Side-chain requirements of a nanobody against a fructose PTS transporter subunit IIA

A histidine, carried on a strand, stands out among the loop and helix residues that form most of this site on the target, a fructose PTS transporter subunit IIA from Lachnospiraceae. The binder is a nanobody that meets the site mainly through CDR3. All structures and binding changes are computed, with none measured in the laboratory.

The target sequence is MLPMINRNCMIRENEPLNKAEIIEKMVNVFHTEGYLNDRDLFHKDILAREEVFSTYIGYGIGLPHGKSDAVKDAGIAVAKLKHPVTWNEASGESVDLILMIAVKAGEGNDLHLQVISKLSRLLMHEDFRDQLKNGDLDELHAVLTEKLS

The starting nanobody, and first lead, is QVQLVESGGGLVQAGGSLRLSCAASRRSSDFFAMAWFRQAPGKEREFVAKIRIDGGSTTYGDSVKGRFTISRDNAEYLVYLQMDSLKPEDTAVYYCAAIGLRLDYNHPEFFHYWGQGTQVTVSS

Folding the sequences together gives this model.
Amino acid sequence: MLPMINRNCMIRENEPLNKAEIIEKMVNVFHTEGYLNDRDLFHKDILAREEVFSTYIGYGIGLPHGKSDAVKDAGIAVAKLKHPVTWNEASGESVDLILMIAVKAGEGNDLHLQVISKLSRLLMHEDFRDQLKNGDLDELHAVLTEKLS
Amino acid sequence: QVQLVESGGGLVQAGGSLRLSCAASRRSSDFFAMAWFRQAPGKEREFVAKIRIDGGSTTYGDSVKGRFTISRDNAEYLVYLQMDSLKPEDTAVYYCAAIGLRLDYNHPEFFHYWGQGTQVTVSS
Repeated sequence: MLPMINRNCMIRENEPLNKAEIIEKMVNVFHTEGYLNDRDLFHKDILAREEVFSTYIGYGIGLPHGKSDAVKDAGIAVAKLKHPVTWNEASGESVDLILMIAVKAGEGNDLHLQVISKLSRLLMHEDFRDQLKNGDLDELHAVLTEKLS
Repeated sequence: QVQLVESGGGLVQAGGSLRLSCAASRRSSDFFAMAWFRQAPGKEREFVAKIRIDGGSTTYGDSVKGRFTISRDNAEYLVYLQMDSLKPEDTAVYYCAAIGLRLDYNHPEFFHYWGQGTQVTVSS
């Protein structure tokens, strides 16, 4: 069973990308690291969730997430963006930090609610947001492992 | 710092009505949603009603649907819960709560700000 927080699922993106491009890149990271049984199905499920309502949660942070039968092991992928990406087309709101959440679909399983709620509670704190935005990827890995284990 | 203050609780006969109010501090104008929860003795907090700040969309718990109405006054940062056709089962401490991030969930764990609660007692 793969760990929920994996350093290899954390990337720094220095090139300007659009929303579709960075979502696809992060889905590919999950797949390469063995979190997905079906890369294309997971990608489709994330995009379907985005179509309901943008996952821009405030403070320049995107939280794309989805329960999917394509998920083998639950995980969080992180992208730190040098160039902000428009996350809500209607409002023009942009992100420079993305936390993508993969959770396996299943009856009675509230794991995705537990992960998202715990992460949201942490993200309300400015010092936690600053650690994620200003730290290097090794520091992000350490902080997320400590707070979400 | 965000503060939520409830008012309007009290004792009422079954079949009666009450209106609860929740005042939010002006520094908290960026809430995504505000909601009411309730907790009866020995039970977990139960979702009652939620209203989204950016469009007024409302959601209700099954046990109160059709009897309770949530509404807001944007200019005053006030949220109301109109409770009609009250039953003894509605007896609880009622809490105002708010979501600070744009996360549209009804579970208490997603609510970042909480009031101190107001008692509602419905006698038979």

Numbering is sequential along each chain and follows no antibody scheme.

The R102E design, set against the starting nanobody, is predicted to be a far weaker binder. Arg102 in CDR3 lies against target Tyr56 and Ile57, shares a backbone hydrogen bond with the latter, and forms a salt bridge with target Glu93. The variant cannot be placed reliably, plausibly because glutamate turns that attraction into repulsion.

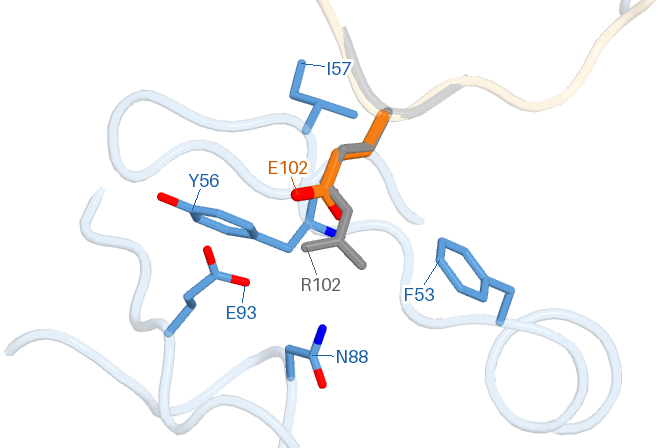
R102E is shown near target Tyr56, Ile57 and Glu93, with the old side chain gray, the new one orange and target residues blue. These views use one predicted model apiece and draw its polar contacts as dashes; the text counts only contacts that most of the models share.

Predicted affinity after F110L stands about level with that of the current lead, which is retained. Both side chains at this CDR3 position rest on the target's helical Leu113, Ile116 and Ser117, suggesting that this patch does not need an aromatic ring.

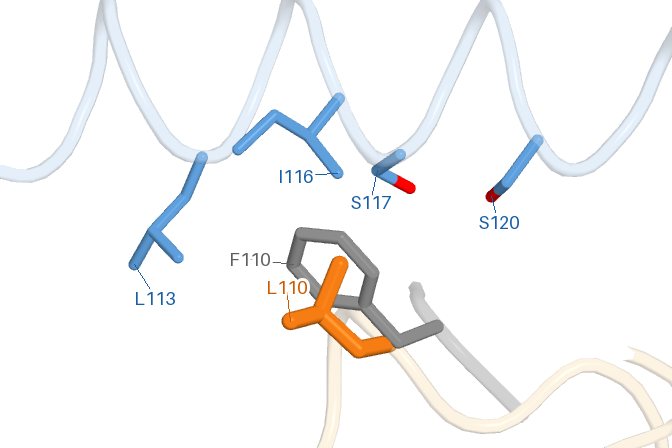
F110L is shown beside target Leu113, Ile116 and Ser117.

With R52M and Y105G together, computed binding is greatly reduced. Arg52 in CDR2 only grazes target Phe53, whereas Tyr105 in CDR3 hydrogen-bonds to the target's strand histidine, His65, and contacts its Leu113 and Ile116. No dependable complex emerges. Losing the tyrosine seems the likelier cause, although neither substitution is isolated.

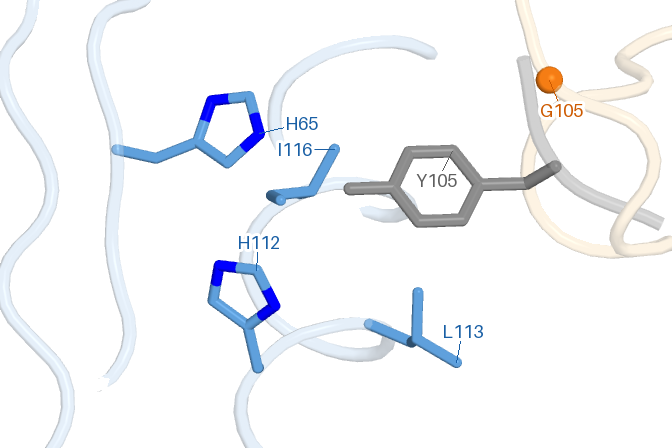
Y105G is shown with target His65, Leu113 and Ile116.

The E109Y design's modelled grip is about as tight as before, and the lead is unchanged. This CDR3 position trades a hydrogen bond to target Ser117 for packing against it, while the backbone hydrogen bond to target Arg121 persists. The exchange appears roughly even.

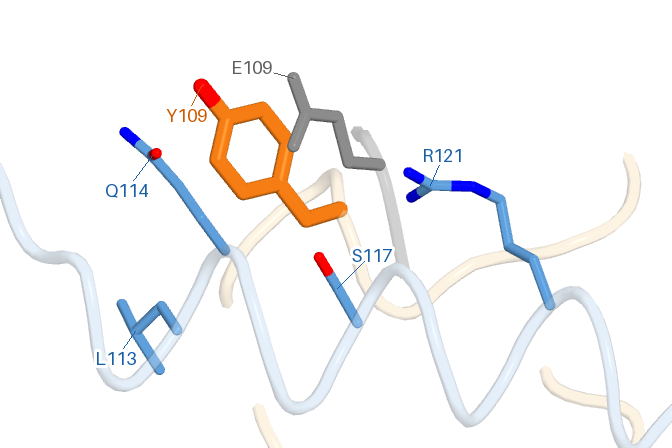
E109Y is shown near target Ser117 and Arg121.

The H107E design is predicted to outperform the current lead and replaces it. His107 in CDR3 has no consistent partner, whereas glutamate settles against target Leu113. Its methylene groups may supply some nonpolar contact there.

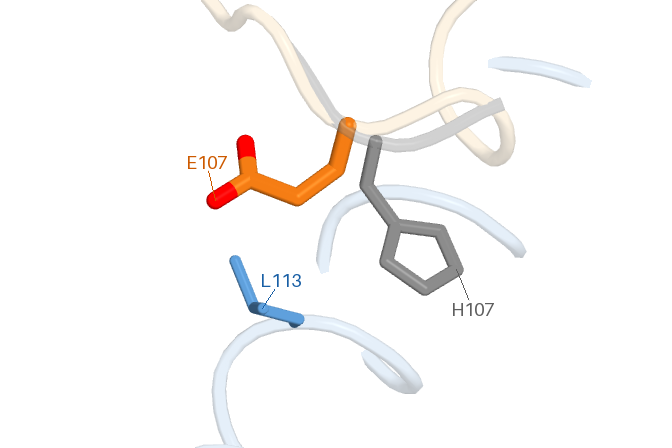
H107E is shown beside target Leu113.

Adding I99Q and D104K, both in CDR3, leaves the nanobody a stronger predicted binder, and both are carried forward. Position 99 has no stable target contact before or after. Lys104, unlike the aspartate, reaches target Arg49 and Phe53, so packing by its long chain may outweigh the nearby like charge of Arg49. Meanwhile, binder Phe32 moves from target Phe53 to Gly58 and Tyr59, binder Leu101 gains target Leu123, and binder Leu103 leaves target Ile57. Neither substitution can take sole credit.

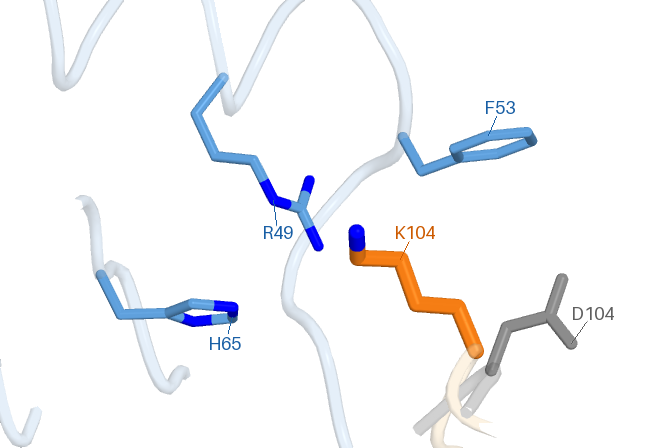
D104K is shown with target Arg49, Phe53 and His65.

Compared with this new lead, the G100T design is a weaker binder in the prediction. Gly100 in CDR3 just brushes target Tyr59 and Met124. Threonine adds a backbone hydrogen bond to Tyr59, but binder His112 loses its hydrogen bond to target Ser120. A branched side chain here may disturb the loop's seating.

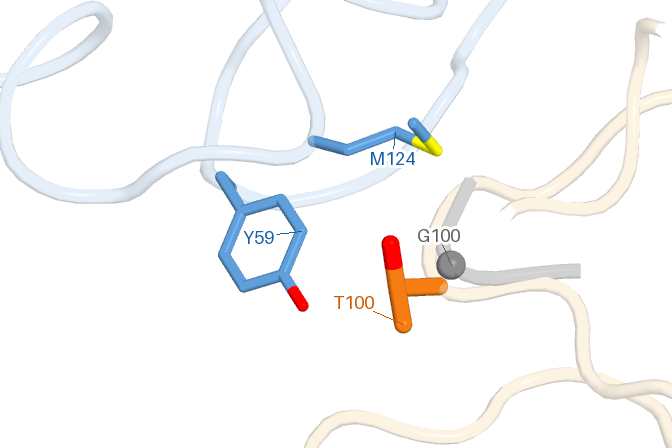
G100T is shown near target Tyr59 and Met124.

Expected affinity after F32L and F110Y falls far below that of the current lead. Phe32 in CDR1 lies on target Gly58 and Tyr59, and binder Phe110 covers the helical patch around target Ile116. The variant has no trustworthy binding orientation. Removing the CDR1 ring, burying a hydroxyl on a largely nonpolar surface, or both could be responsible.

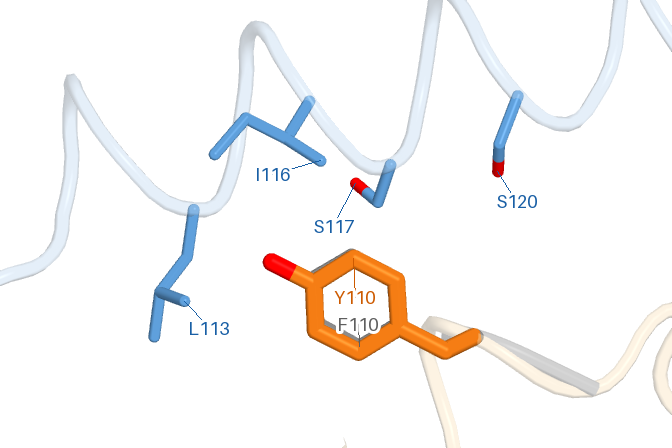
F110Y is laid onto the earlier design's pose beside target Leu113, Ile116 and Ser117.

When R102E is made in the current lead, predicted binding is reduced. Here the complex holds, and binder Glu102 keeps the packing and backbone hydrogen bond with target Ile57. The salt bridge to target Glu93, however, becomes a close approach of negative charges, which supports an electrostatic explanation. New contacts from binder Leu103 to target Ile57 and binder Tyr105 to target Phe53 apparently do not compensate.

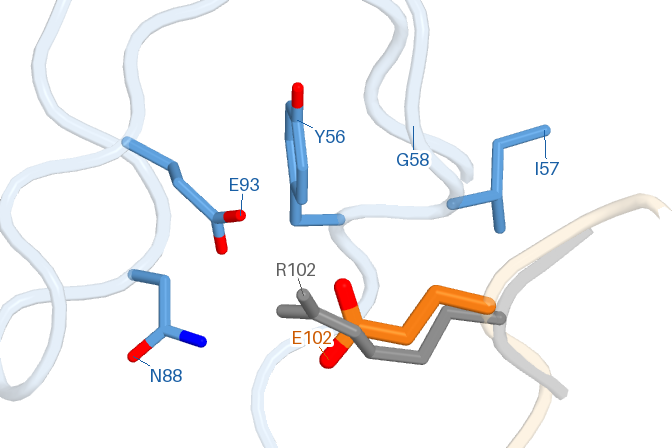
R102E is shown with target Tyr56, Ile57 and Glu93.

The design carrying Y105T and F111A has a far looser computed grip than the lead. Binder Tyr105 bonds to target His65 and touches Ile116, while Phe111 in CDR3 only skims target Arg121. The variant's placement is uncertain. Threonine keeps a hydroxyl but is probably too short to reach the histidine, though losing the phenylalanine may also matter.

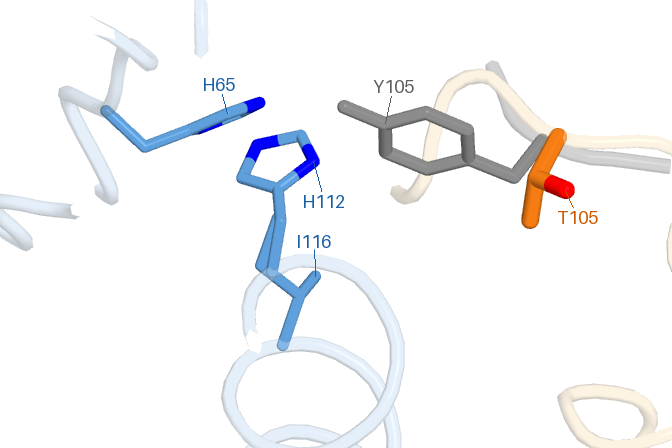
Y105T is laid onto the earlier design's pose near target His65, His112 and Ile116.

With Y105L and E109Y, the nanobody is predicted to underperform the current lead by a wide margin. It shifts on the target: binder Leu105 meets target Phe53 and Thr55 instead of His65 and Ile116, and binder Tyr109 spreads over target Leu113, Ile116 and Ser117 without the backbone bond to Arg121. Binder Phe32 and Leu101 also lose contacts with the target loop. Since E109Y alone is tolerated in the starting design, suspicion falls mainly on position 105.

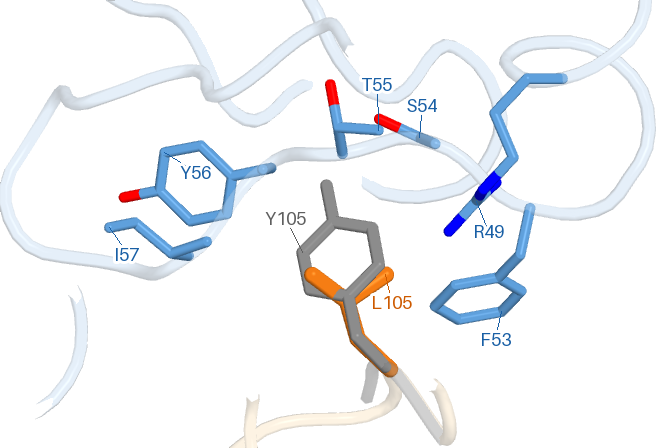
Y105L is shown near target Phe53 and Thr55, with the old binder laid onto the new pose.

Together, F32N and R102D leave a much weaker predicted binder. The first removes the ring lying on target Gly58 and Tyr59, and the second puts a short acid where arginine engages target Ile57 and Glu93. No credible complex is found. Repulsion would fit the R102E results, but the two substitutions cannot be separated.

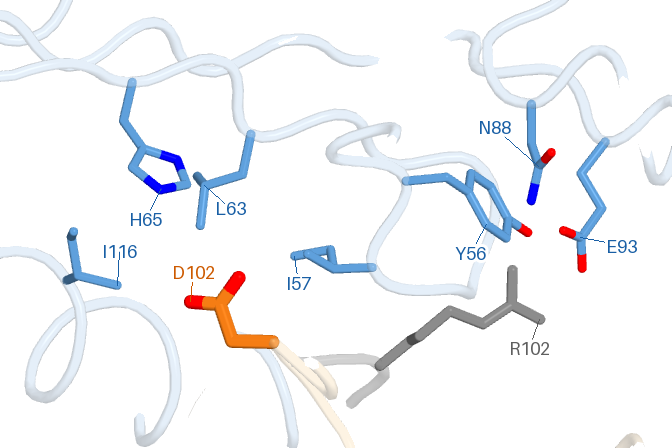
R102D is laid onto the earlier design's pose with target Tyr56, Ile57 and Glu93.

The design combining G100A and F110L, set against the current lead, is a stronger predicted binder and becomes the lead. Binder Ala100 now rests on target Met124, while binder Leu110 keeps target Ile116 and Ser117 but releases Leu113. Binder Tyr105 gains target Phe53 and binder Glu109 a backbone bond to target Ser117, although binder Asp54 approaches the like-charged target Glu93. The earlier neutrality of F110L hints that alanine helps, perhaps fitting where threonine is too bulky, but that comparison involves a different background.

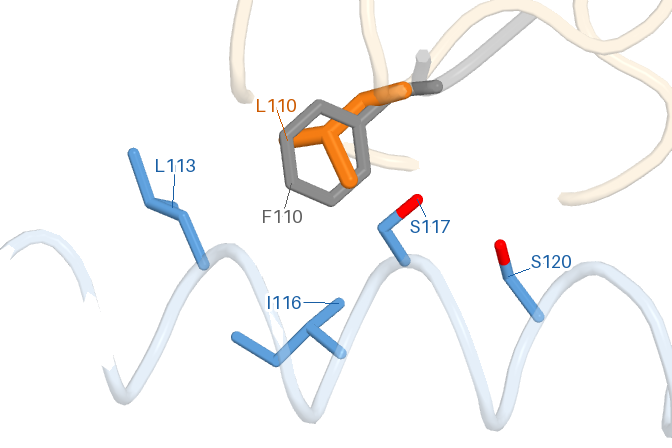
F110L is shown with target Leu113, Ile116 and Ser117.

Modelled affinity after R102F and L110Y stands far below that of the current lead. Phenylalanine cannot reproduce the arginine's salt bridge with target Glu93, and tyrosine brings bulk and a hydroxyl to the leucine's place on target Ile116 and Ser117. The variant cannot be positioned with confidence, and either change could explain the loss.

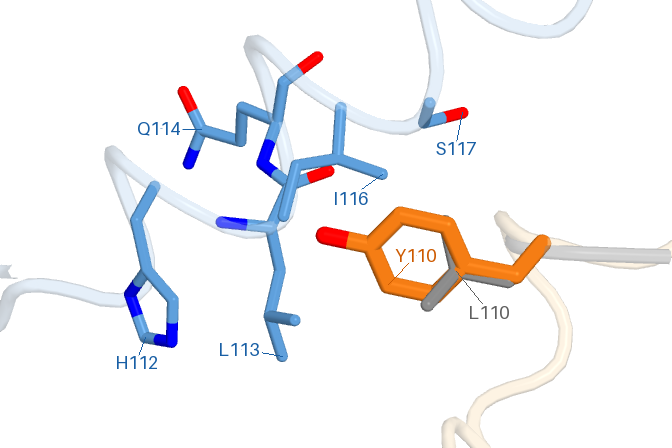
L110Y is laid onto the earlier design's pose near target Leu113, Ile116 and Ser117.

After E109L, computed binding is sharply reduced. In the lead, binder Glu109 makes backbone hydrogen bonds with target Ser117 and Arg121, while the variant yields no reliable arrangement. Those bonds do not readily explain the result. Given the earlier tolerance of tyrosine, the position may need a polar group more than a charge.

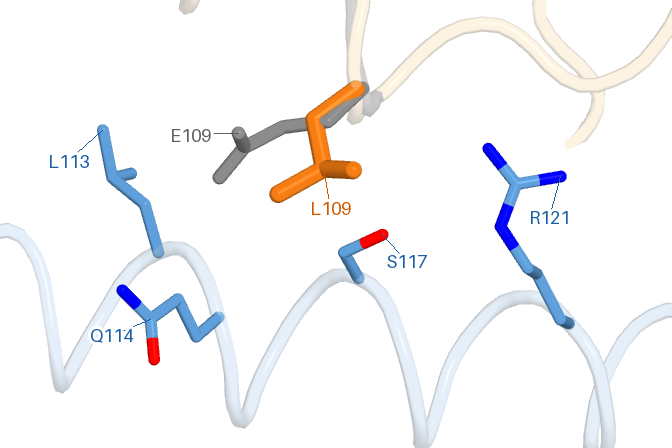
E109L is laid onto the earlier design's pose beside target Ser117 and Arg121.

The L101F design's predicted grip is tighter than the lead's, and the substitution is kept. At this CDR3 position, phenylalanine touches the same target residues as leucine (Ile57, Tyr59, Ser120, Leu123 and Met124) and may fill the mostly hydrophobic space between loop and helix more completely. Binder Arg52 and Arg102 gain target Phe53, and Arg102 bonds to the backbone of target Ser54 while giving up its salt bridge. Binder Phe32 loses target Tyr59, and binder Ala100 loses target Met124.

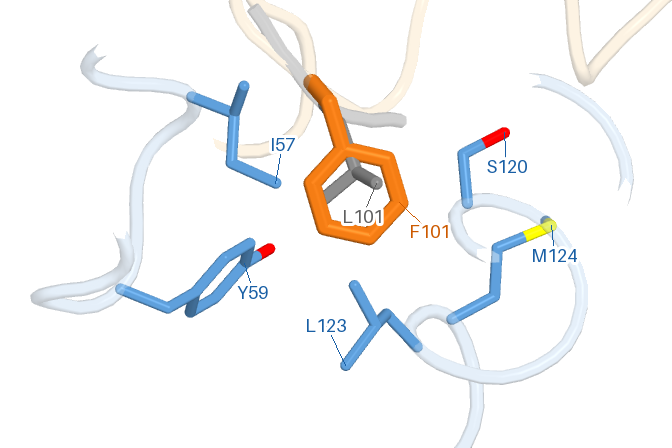
L101F is shown among target Ile57, Tyr59, Ser120, Leu123 and Met124.

This design, carrying I99Q, G100A, L101F, D104K, H107E and F110L, is the best overall. Its interface is modelled with confidence, and it is predicted to bind far better than the starting nanobody.

Its sequence is QVQLVESGGGLVQAGGSLRLSCAASRRSSDFFAMAWFRQAPGKEREFVAKIRIDGGSTTYGDSVKGRFTISRDNAEYLVYLQMDSLKPEDTAVYYCAAQAFRLKYNEPELFHYWGQGTQVTVSS

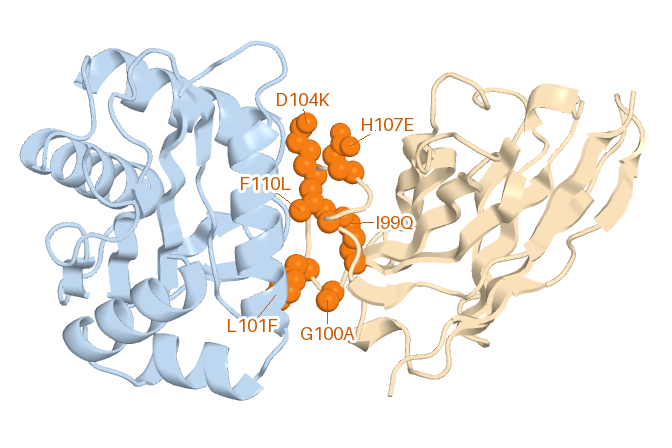
The whole final complex shows the target in pale blue and the binder in pale orange, with side chains that differ from the start as orange spheres.

Against this target, the predictions favor a CDR3 that spans the Phe53 to Tyr59 loop and the helical surface from Leu113 to Met124. On the binder, they favor a large hydrophobic ring at 101, arginine at 102 to pack along and hydrogen-bond with the target loop, and tyrosine at 105 to reach target His65. Position 110 accepts leucine or phenylalanine, 107 does better with glutamate than histidine, 100 appears to need a small residue, and 109 one with a polar group. Binder Phe32, Lys104, His112 and Tyr113 supply further contacts whose individual worth is untested.

The predictions disfavor an acid at binder position 102 near target Glu93, threonine at 100 and leucine at 109. Replacing binder Tyr105 or Phe32, or placing tyrosine at 110 or phenylalanine at 102, also looks unfavorable, although that evidence comes only from paired substitutions.